Design review of a minibinder against FliT

The target is the flagellar protein FliT from Variovorax, possibly a single domain of it: MTASYVEIQGAQADVDLWDGLITDQNALIGVMMQRMSQVGCTDAAWLDERITEAESIENRLVVGLDRAQRRLRALI

The starting design is a minibinder of 77 residues: MDDDDDLDDDIDDSADMAELIVAMRKVVRELIDELAESPGMSDEELRAELSPIFDRQEAKAELLFARLVEERAALRQ

Predicted starting complex, target first:
């Protein structure tokens, strides 16, 4: 059952894409958290709701990353 | 109610992952649009900080979605 180099390369690219999506999602959350913590912020509750929604998406993306990592592991 | 045999031991996971990507893209776009319409503080500055991050995430999501769609199509042939 030896996977080809092309198959392994594709599975690695998928892991990299999922990891990149999570990294970017976390960066979006970070911008919003920084703004929420600024002195004089009047939208903190609204931003907290947006952050919570974004964190829920990040958690779901982790499921996708885990799937991609398992698929890569099965090939190597 | 006749099937739970798709629990990750077959090949149909690509459709579920494609739906996850669609859901993420929709939620993130709605989030950015709502922030752009918020009457609050300097929304233009917030949008300027978020836009490059969103753009690169969108590019990755588009690539990954295309790969998942191809994977699903190959399995159905």
């Amino acid at each position: 059952m030896t996977a080809s180099y092309v198959e392994i390369q594709g599975a690695q690219a998928d892991v990299d894409l999922w990891d990149g999506l999570i990294t970017d999602q976390n960066a979006l959350i970070g911008v919003m958290m920084q703004r929420m913590s600024q002195v004089g912020c009047t939208d903190a509750a609204w931003l907290d709701e947006r952050i919570t929604e974004a964190e829920s998406i990040e958690n779901r993306l982790v499921v996708g990353l885990d799937r991609a990592q398992r698929r890569l592991r099965a090939l190597i | 109610m006749d099937d739970d045999d798709d629990l990750d031991d077959d090949i149909d996971d690509s459709a579920d992952m494609a739906e996850l990507i669609v859901a993420m893209r929709k939620v993130v776009r709605e989030l950015i649009d709502e922030l752009a319409e918020s009457p609050g503080m300097s929304d233009e500055e917030l949008r300027a900080e978020l836009s490059p991050i969103f753009d690169r995430q969108e590019a990755k999501a588009e690539l990954l979605f295309a790969r998942l769609v191809e994977e699903r199509a190959a399995l159905r042939q």

All structures and binding outcomes here are model outputs, and none has been measured.

The binder lays two helices against a mostly helical surface. On the first, Met17, Leu20, Met24, Leu31 and Leu35 cover the target's Trp18, Arg60, Ile57, Met32 and Trp46. The second runs from the target's Arg35 past Val31, Leu28 and Leu17, and its Arg56, Lys60 and Arg67 form salt bridges with the target's Asp24 and Asp14. Each candidate makes one or more swaps in the template, meaning the best binder so far.

Candidate 1. With glutamate in place of Ser42, the target is predicted to be engaged better than by the starting design. The serine has no steady partner, and the glutamate only grazes the target's Arg35. Elsewhere, the binder's Leu20 reaches the target's Leu61 and its Glu34 hydrogen-bonds to the target's Trp46, while its Asp13 loses a salt bridge to the target's Arg67. An acid may suit the nearby arginine, but so faint a contact hardly explains the gain. This becomes the template.

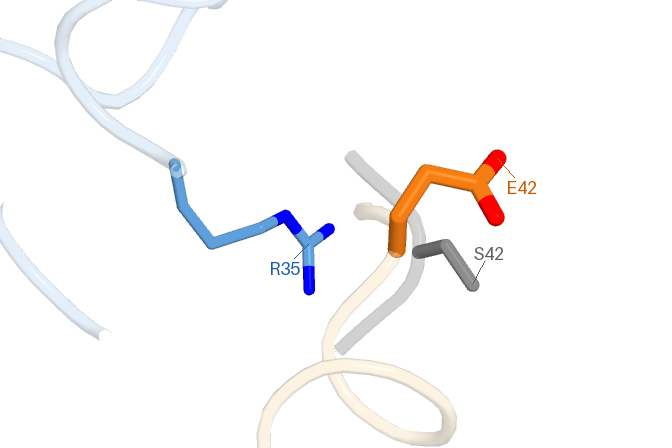
Glutamate in place of Ser42 near the target's Arg35, with the old side chain gray, the new one orange and target residues blue. Dashes in these pictures mark polar contacts in a single prediction; the text follows the consensus of the predictions, so the two can differ.

Candidate 2. With glutamate in place of Ala61 and tyrosine in place of Leu68, the binder is expected to hold the target less avidly. Position 61 still only brushes the target's Leu21. The tyrosine packs against and hydrogen-bonds to the target's Trp18, which the leucine scarcely reached. However, the binder's Met17, Ile21 and Met24 each lose some packing, so the new contact may come at the first helix's expense. Neither swap can be singled out, and both are dropped.

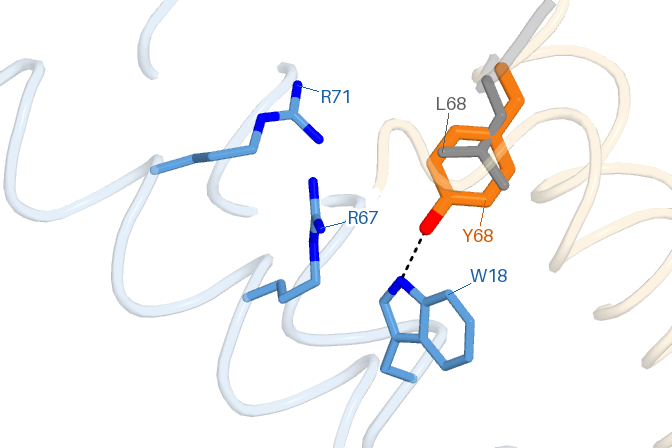
Tyrosine in place of Leu68, with the target's Trp18, Arg67 and Arg71.

Candidate 3. Due to tyrosine in place of Arg67, the modelled interaction is undermined. The arginine forms a salt bridge with the target's Asp14 and a hydrogen bond to the backbone of its Gly10. The uncharged ring gives up both and rests on the target's Leu17, apparently a poor trade. Arginine stays.

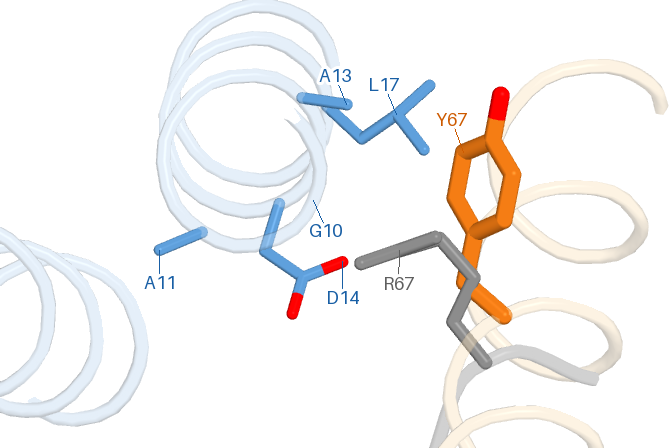
Tyrosine in place of Arg67, with the target's Gly10, Asp14 and Leu17.

Candidate 4. For binding to the target, tyrosine in place of Val27 together with phenylalanine in place of Glu34 is predicted to be beneficial. Valine reaches only the target's Ile57, whereas tyrosine spreads over its Glu53, Ala54 and Ile57 and hydrogen-bonds to the backbone of its Arg50. Phenylalanine keeps the packing on the target's Trp46 without the glutamate's hydrogen bond. Broader nonpolar coverage is a plausible cause, though the credit cannot be divided. Both swaps enter the template.

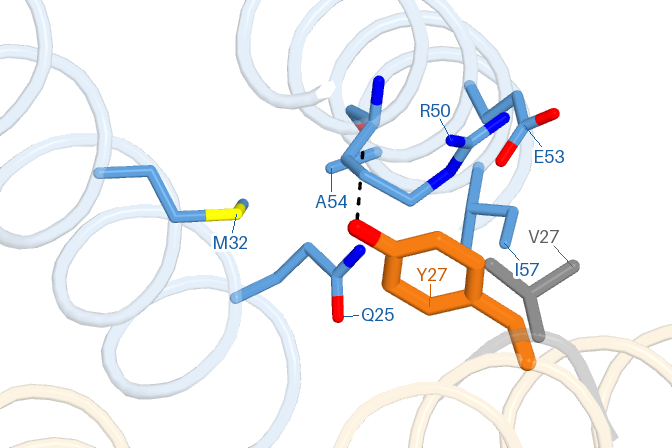
Tyrosine in place of Val27, with the target's Arg50, Glu53, Ala54 and Ile57.

Candidate 5. Applied to the template, valine in place of Asp10 and glutamine in place of Leu46 disfavor predicted binding. Position 10 remains at the fringe of the target's Arg67. Leucine packs against the target's Arg35, but the polar glutamine merely skims it and the target's Gln38. The binder's Val28 and Leu50 also come off the target's Leu28. Looser packing may be responsible, and the pair is set aside.

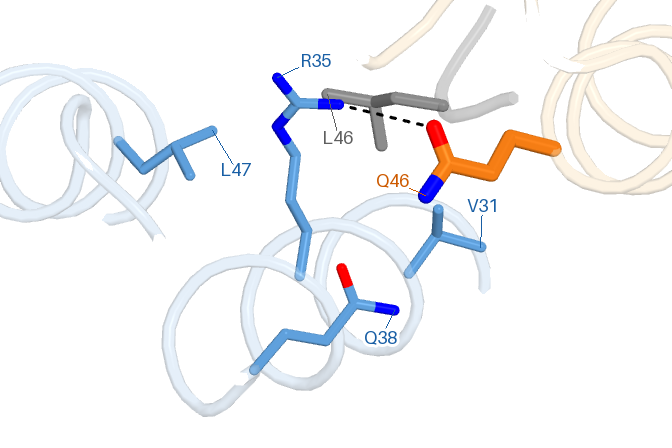
Glutamine in place of Leu46, with the target's Val31, Arg35 and Gln38.

Candidate 6. Basically, serine in place of Asp13 leaves predicted binding about where it is. Both side chains lie against the target's Arg67, and serine adds a hydrogen bond. The aspartate has no salt bridge in this template, which may be why its charge is not missed. The template is unchanged.

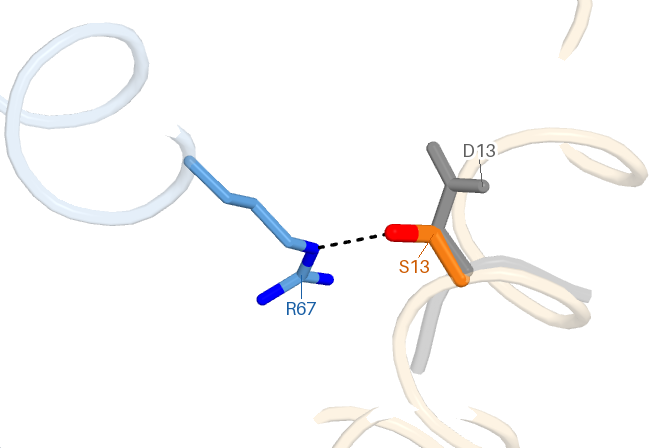
Serine in place of Asp13, with the target's Arg67.

Candidate 7. With methionine in place of Ile53, the modelled target is engaged worse than by the template. Isoleucine sits on the target's Asp24, Ala27 and Leu28, while methionine shifts from Asp24 toward Val31. The binder's Arg56 loses its salt bridge, and its Met17 and Val28 lose packing. The compact, branched side chain seems to fit better, and it stays.

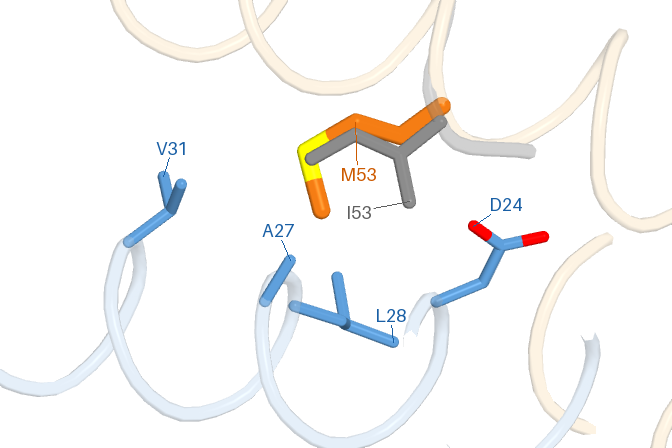
Methionine in place of Ile53, with the target's Asp24, Ala27, Leu28 and Val31.

Candidate 8. With histidine in place of Glu42, the binder is predicted to bind much as before. In the current template, position 42 has a backbone hydrogen bond with the target's Arg35. Histidine keeps no steady contact, while the binder's Gln57 gains packing on the target's Leu21. Glutamate is retained, but its charge does not appear essential.

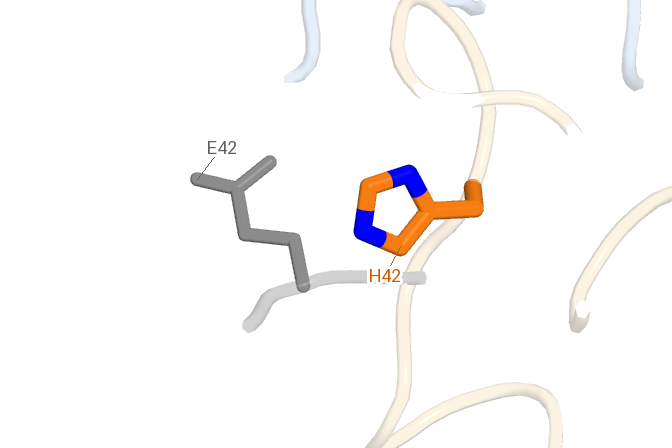
Histidine in place of Glu42, with the old binder laid onto the new pose and no target residue near enough to draw.

Candidate 9. When phenylalanine stands in place of Tyr27, the computed interaction is essentially undisturbed. The hydrogen bond to the backbone of the target's Arg50 disappears, but the ring still covers its Glu53, Ala54 and Ile57. This suggests that the ring matters more than the hydroxyl. The template keeps tyrosine.

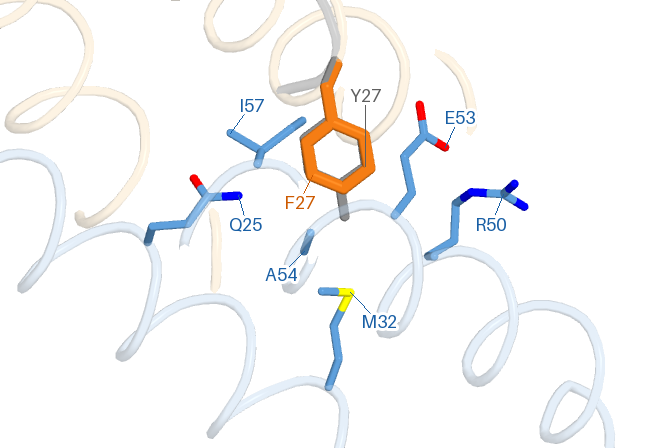
Phenylalanine in place of Tyr27, with the target's Arg50, Glu53, Ala54 and Ile57.

Candidate 10. For predicted binding, isoleucine in place of Lys60 is roughly neutral. Lysine lays its chain over the target's Leu17, Gly20 and Leu21 and pairs its tip with the target's Asp24. Isoleucine has no steady contact, and the binder takes a different pose, so the tie says little about whether the original arrangement can spare the lysine. The swap is not adopted.

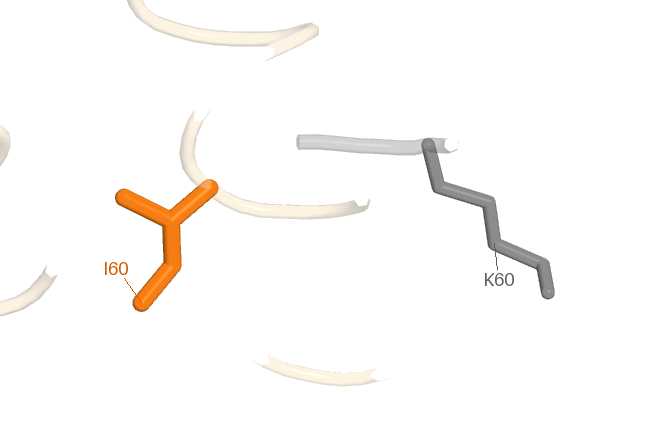
Isoleucine in place of Lys60, with the old binder laid onto the new pose and no target residue near enough to draw.

Candidate 11. Applied to the template, lysine in place of Arg67 is about binding-neutral in the model. It loses the contacts with the target's Gly10, but keeps the salt bridge to its Asp14 and packs on its Leu17. Set beside the tyrosine result, this points to positive charge as the useful feature. Arginine remains.

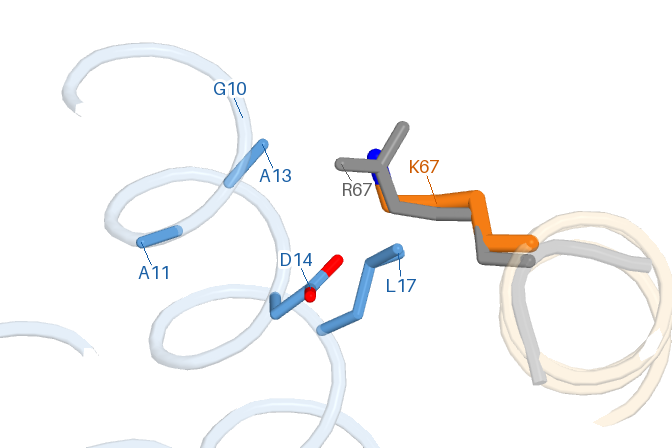
Lysine in place of Arg67, with the target's Gly10, Asp14 and Leu17.

Candidate 12. Leucine in place of Met17 and glutamine in place of Leu46 push predicted binding downward. Methionine lies on the target's Trp18 and Arg67, whereas leucine finds no steady partner and the pose changes. Glutamine again only skims the target's Arg35. Both candidates carrying it fall behind, which casts suspicion on it without isolating it. Neither swap is kept.

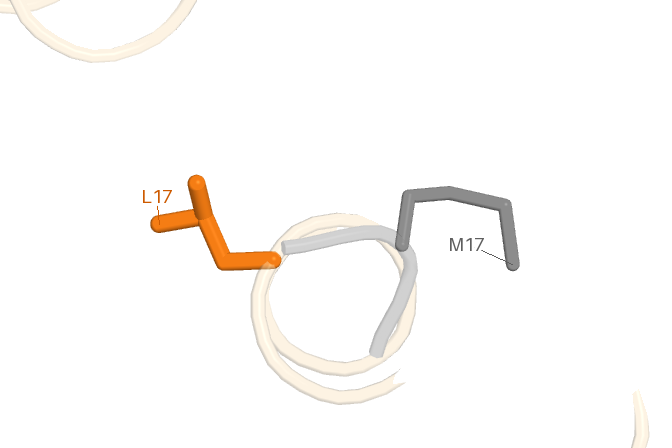
Leucine in place of Met17, with the old binder laid onto the new pose and no target residue near enough to draw.

Candidate 13. With glutamine in place of Leu20, the target is predicted to be engaged less well. Leucine touches the target's Trp18, Arg60 and Leu61. Glutamine keeps only Arg60, adding a hydrogen bond to it. That bond evidently does not repay the lost hydrophobic packing, so leucine stays.

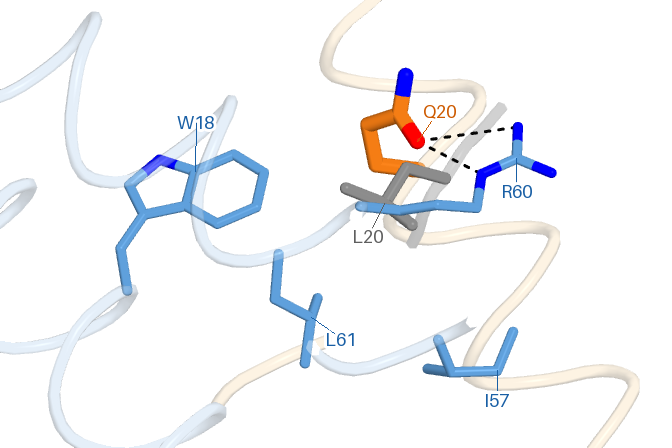
Glutamine in place of Leu20, with the target's Trp18, Ile57, Arg60 and Leu61.

Candidate 14. With glutamine in place of Arg56 and phenylalanine in place of Leu63, the binder is expected to bind about as before. The salt bridge to the target's Asp24 becomes a hydrogen bond, and phenylalanine takes over the packing on the target's Leu17. Each position keeps its partner, which probably explains the tie. The template stands.

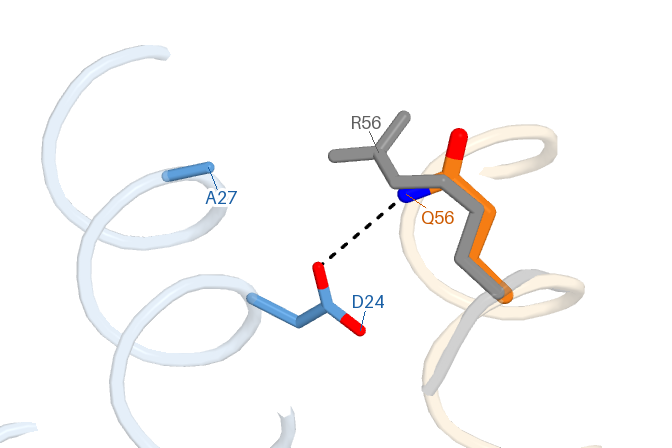
Glutamine in place of Arg56, with the target's Asp24 and Ala27.

Candidate 15. Due to asparagine in place of Lys60, the predicted interaction is weakened. The shorter, neutral side chain still touches the target's Leu17 and Leu21, but loses Gly20 and the salt bridge to Asp24. The binder's Gln57 also loses its backbone hydrogen bond with that aspartate. Lysine's reach and charge seem useful in this pose, although the isoleucine variant does without them in another. Lysine is retained.

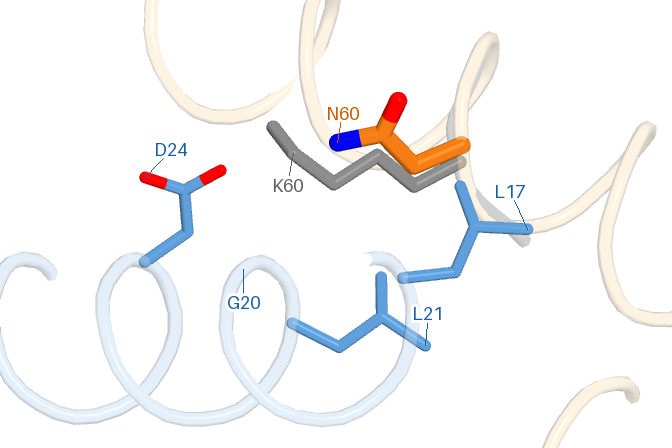
Asparagine in place of Lys60, with the target's Leu17, Gly20, Leu21 and Asp24.

Candidate 16. For predicted binding, valine in place of Ala61 with glutamate in place of Leu64 is strongly detrimental. Position 61 still hardly meets the target's Leu21. Leu64 covers the target's Leu17 and Trp18, while glutamate leaves the tryptophan and brings a negative charge close to the target's Asp14. The binder's Met24, Tyr27 and Val28 lose contacts too. Repulsion and lost packing make glutamate the likelier cause, though it is not tested alone. Both swaps are discarded.

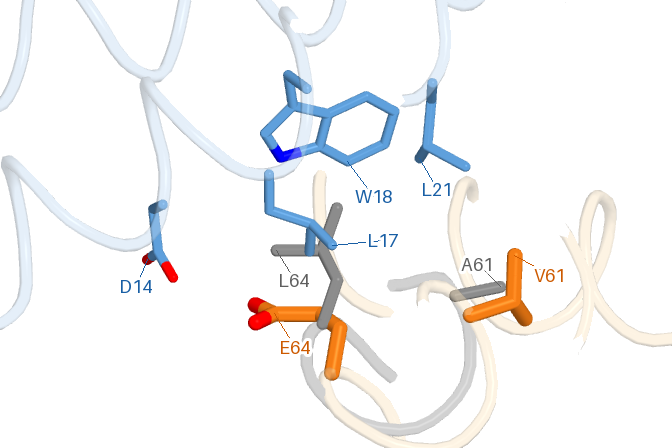
Glutamate in place of Leu64 and valine in place of Ala61, with the target's Asp14, Leu17, Trp18 and Leu21.

Candidate 17. Applied to the template, glutamine in place of Asp10 and aspartate in place of Leu68 sharply disfavor modelled binding. The old residues only brush the target, both at its Arg67 and the leucine also at its Trp18, and the new ones make no steady contact. The binder's Glu71 loses its salt bridge to the target's Arg67, and its Val28 leaves the target's Leu28. These changes do not readily explain so large a drop. The template stays as it is.

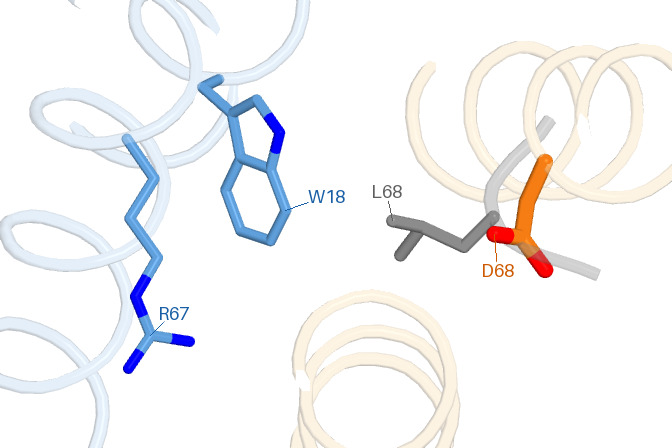
Aspartate in place of Leu68, with the target's Trp18 and Arg67.

Candidate 18. Basically, glutamate in place of Asp10 moves predicted binding neither way. Where aspartate grazes the target's Arg67, the longer acid forms a salt bridge with its Arg71. A charge pair at the edge of the interface may be too exposed to water to add much. The swap is not carried forward.

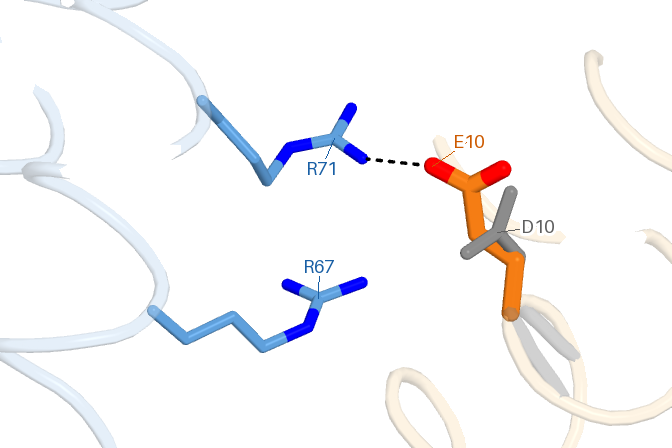
Glutamate in place of Asp10, with the target's Arg67 and Arg71.

The best design overall is candidate 4, which carries Glu42, Tyr27 and Phe34. It is predicted to bind better than the starting design, with a confidently modelled interface.

Its sequence is: MDDDDDLDDDIDDSADMAELIVAMRKYVRELIDFLAESPGMEDEELRAELSPIFDRQEAKAELLFARLVEERAALRQ

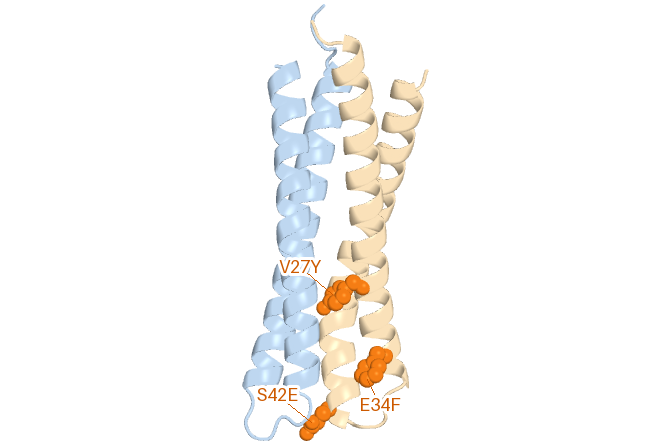
The final complex, with the target pale blue, the binder pale orange and the side chains that differ from the start as orange spheres.

The predictions favor a binder with broad nonpolar coverage. That means leucine at binder positions 20 and 64 around the target's Trp18, isoleucine at 53 on its Ala27 and Leu28, and either tyrosine or phenylalanine at 27 over its Ala54 and Ile57. The binder's Met17, Phe34, Leu46 and Leu68 also look worth keeping, though they are tested only in paired swaps.

Among polar contacts, the predictions favor a positive residue at binder position 67 facing the target's Asp14 and, in this pose, lysine at 60 reaching its Asp24. Binder positions 10, 13 and 42 each accept an alternative, as do 56 and 63 together. They argue against placing an acid near the target's Asp14, trading hydrophobic packing for a hydrogen bond, or expecting much from an extra salt bridge at the rim.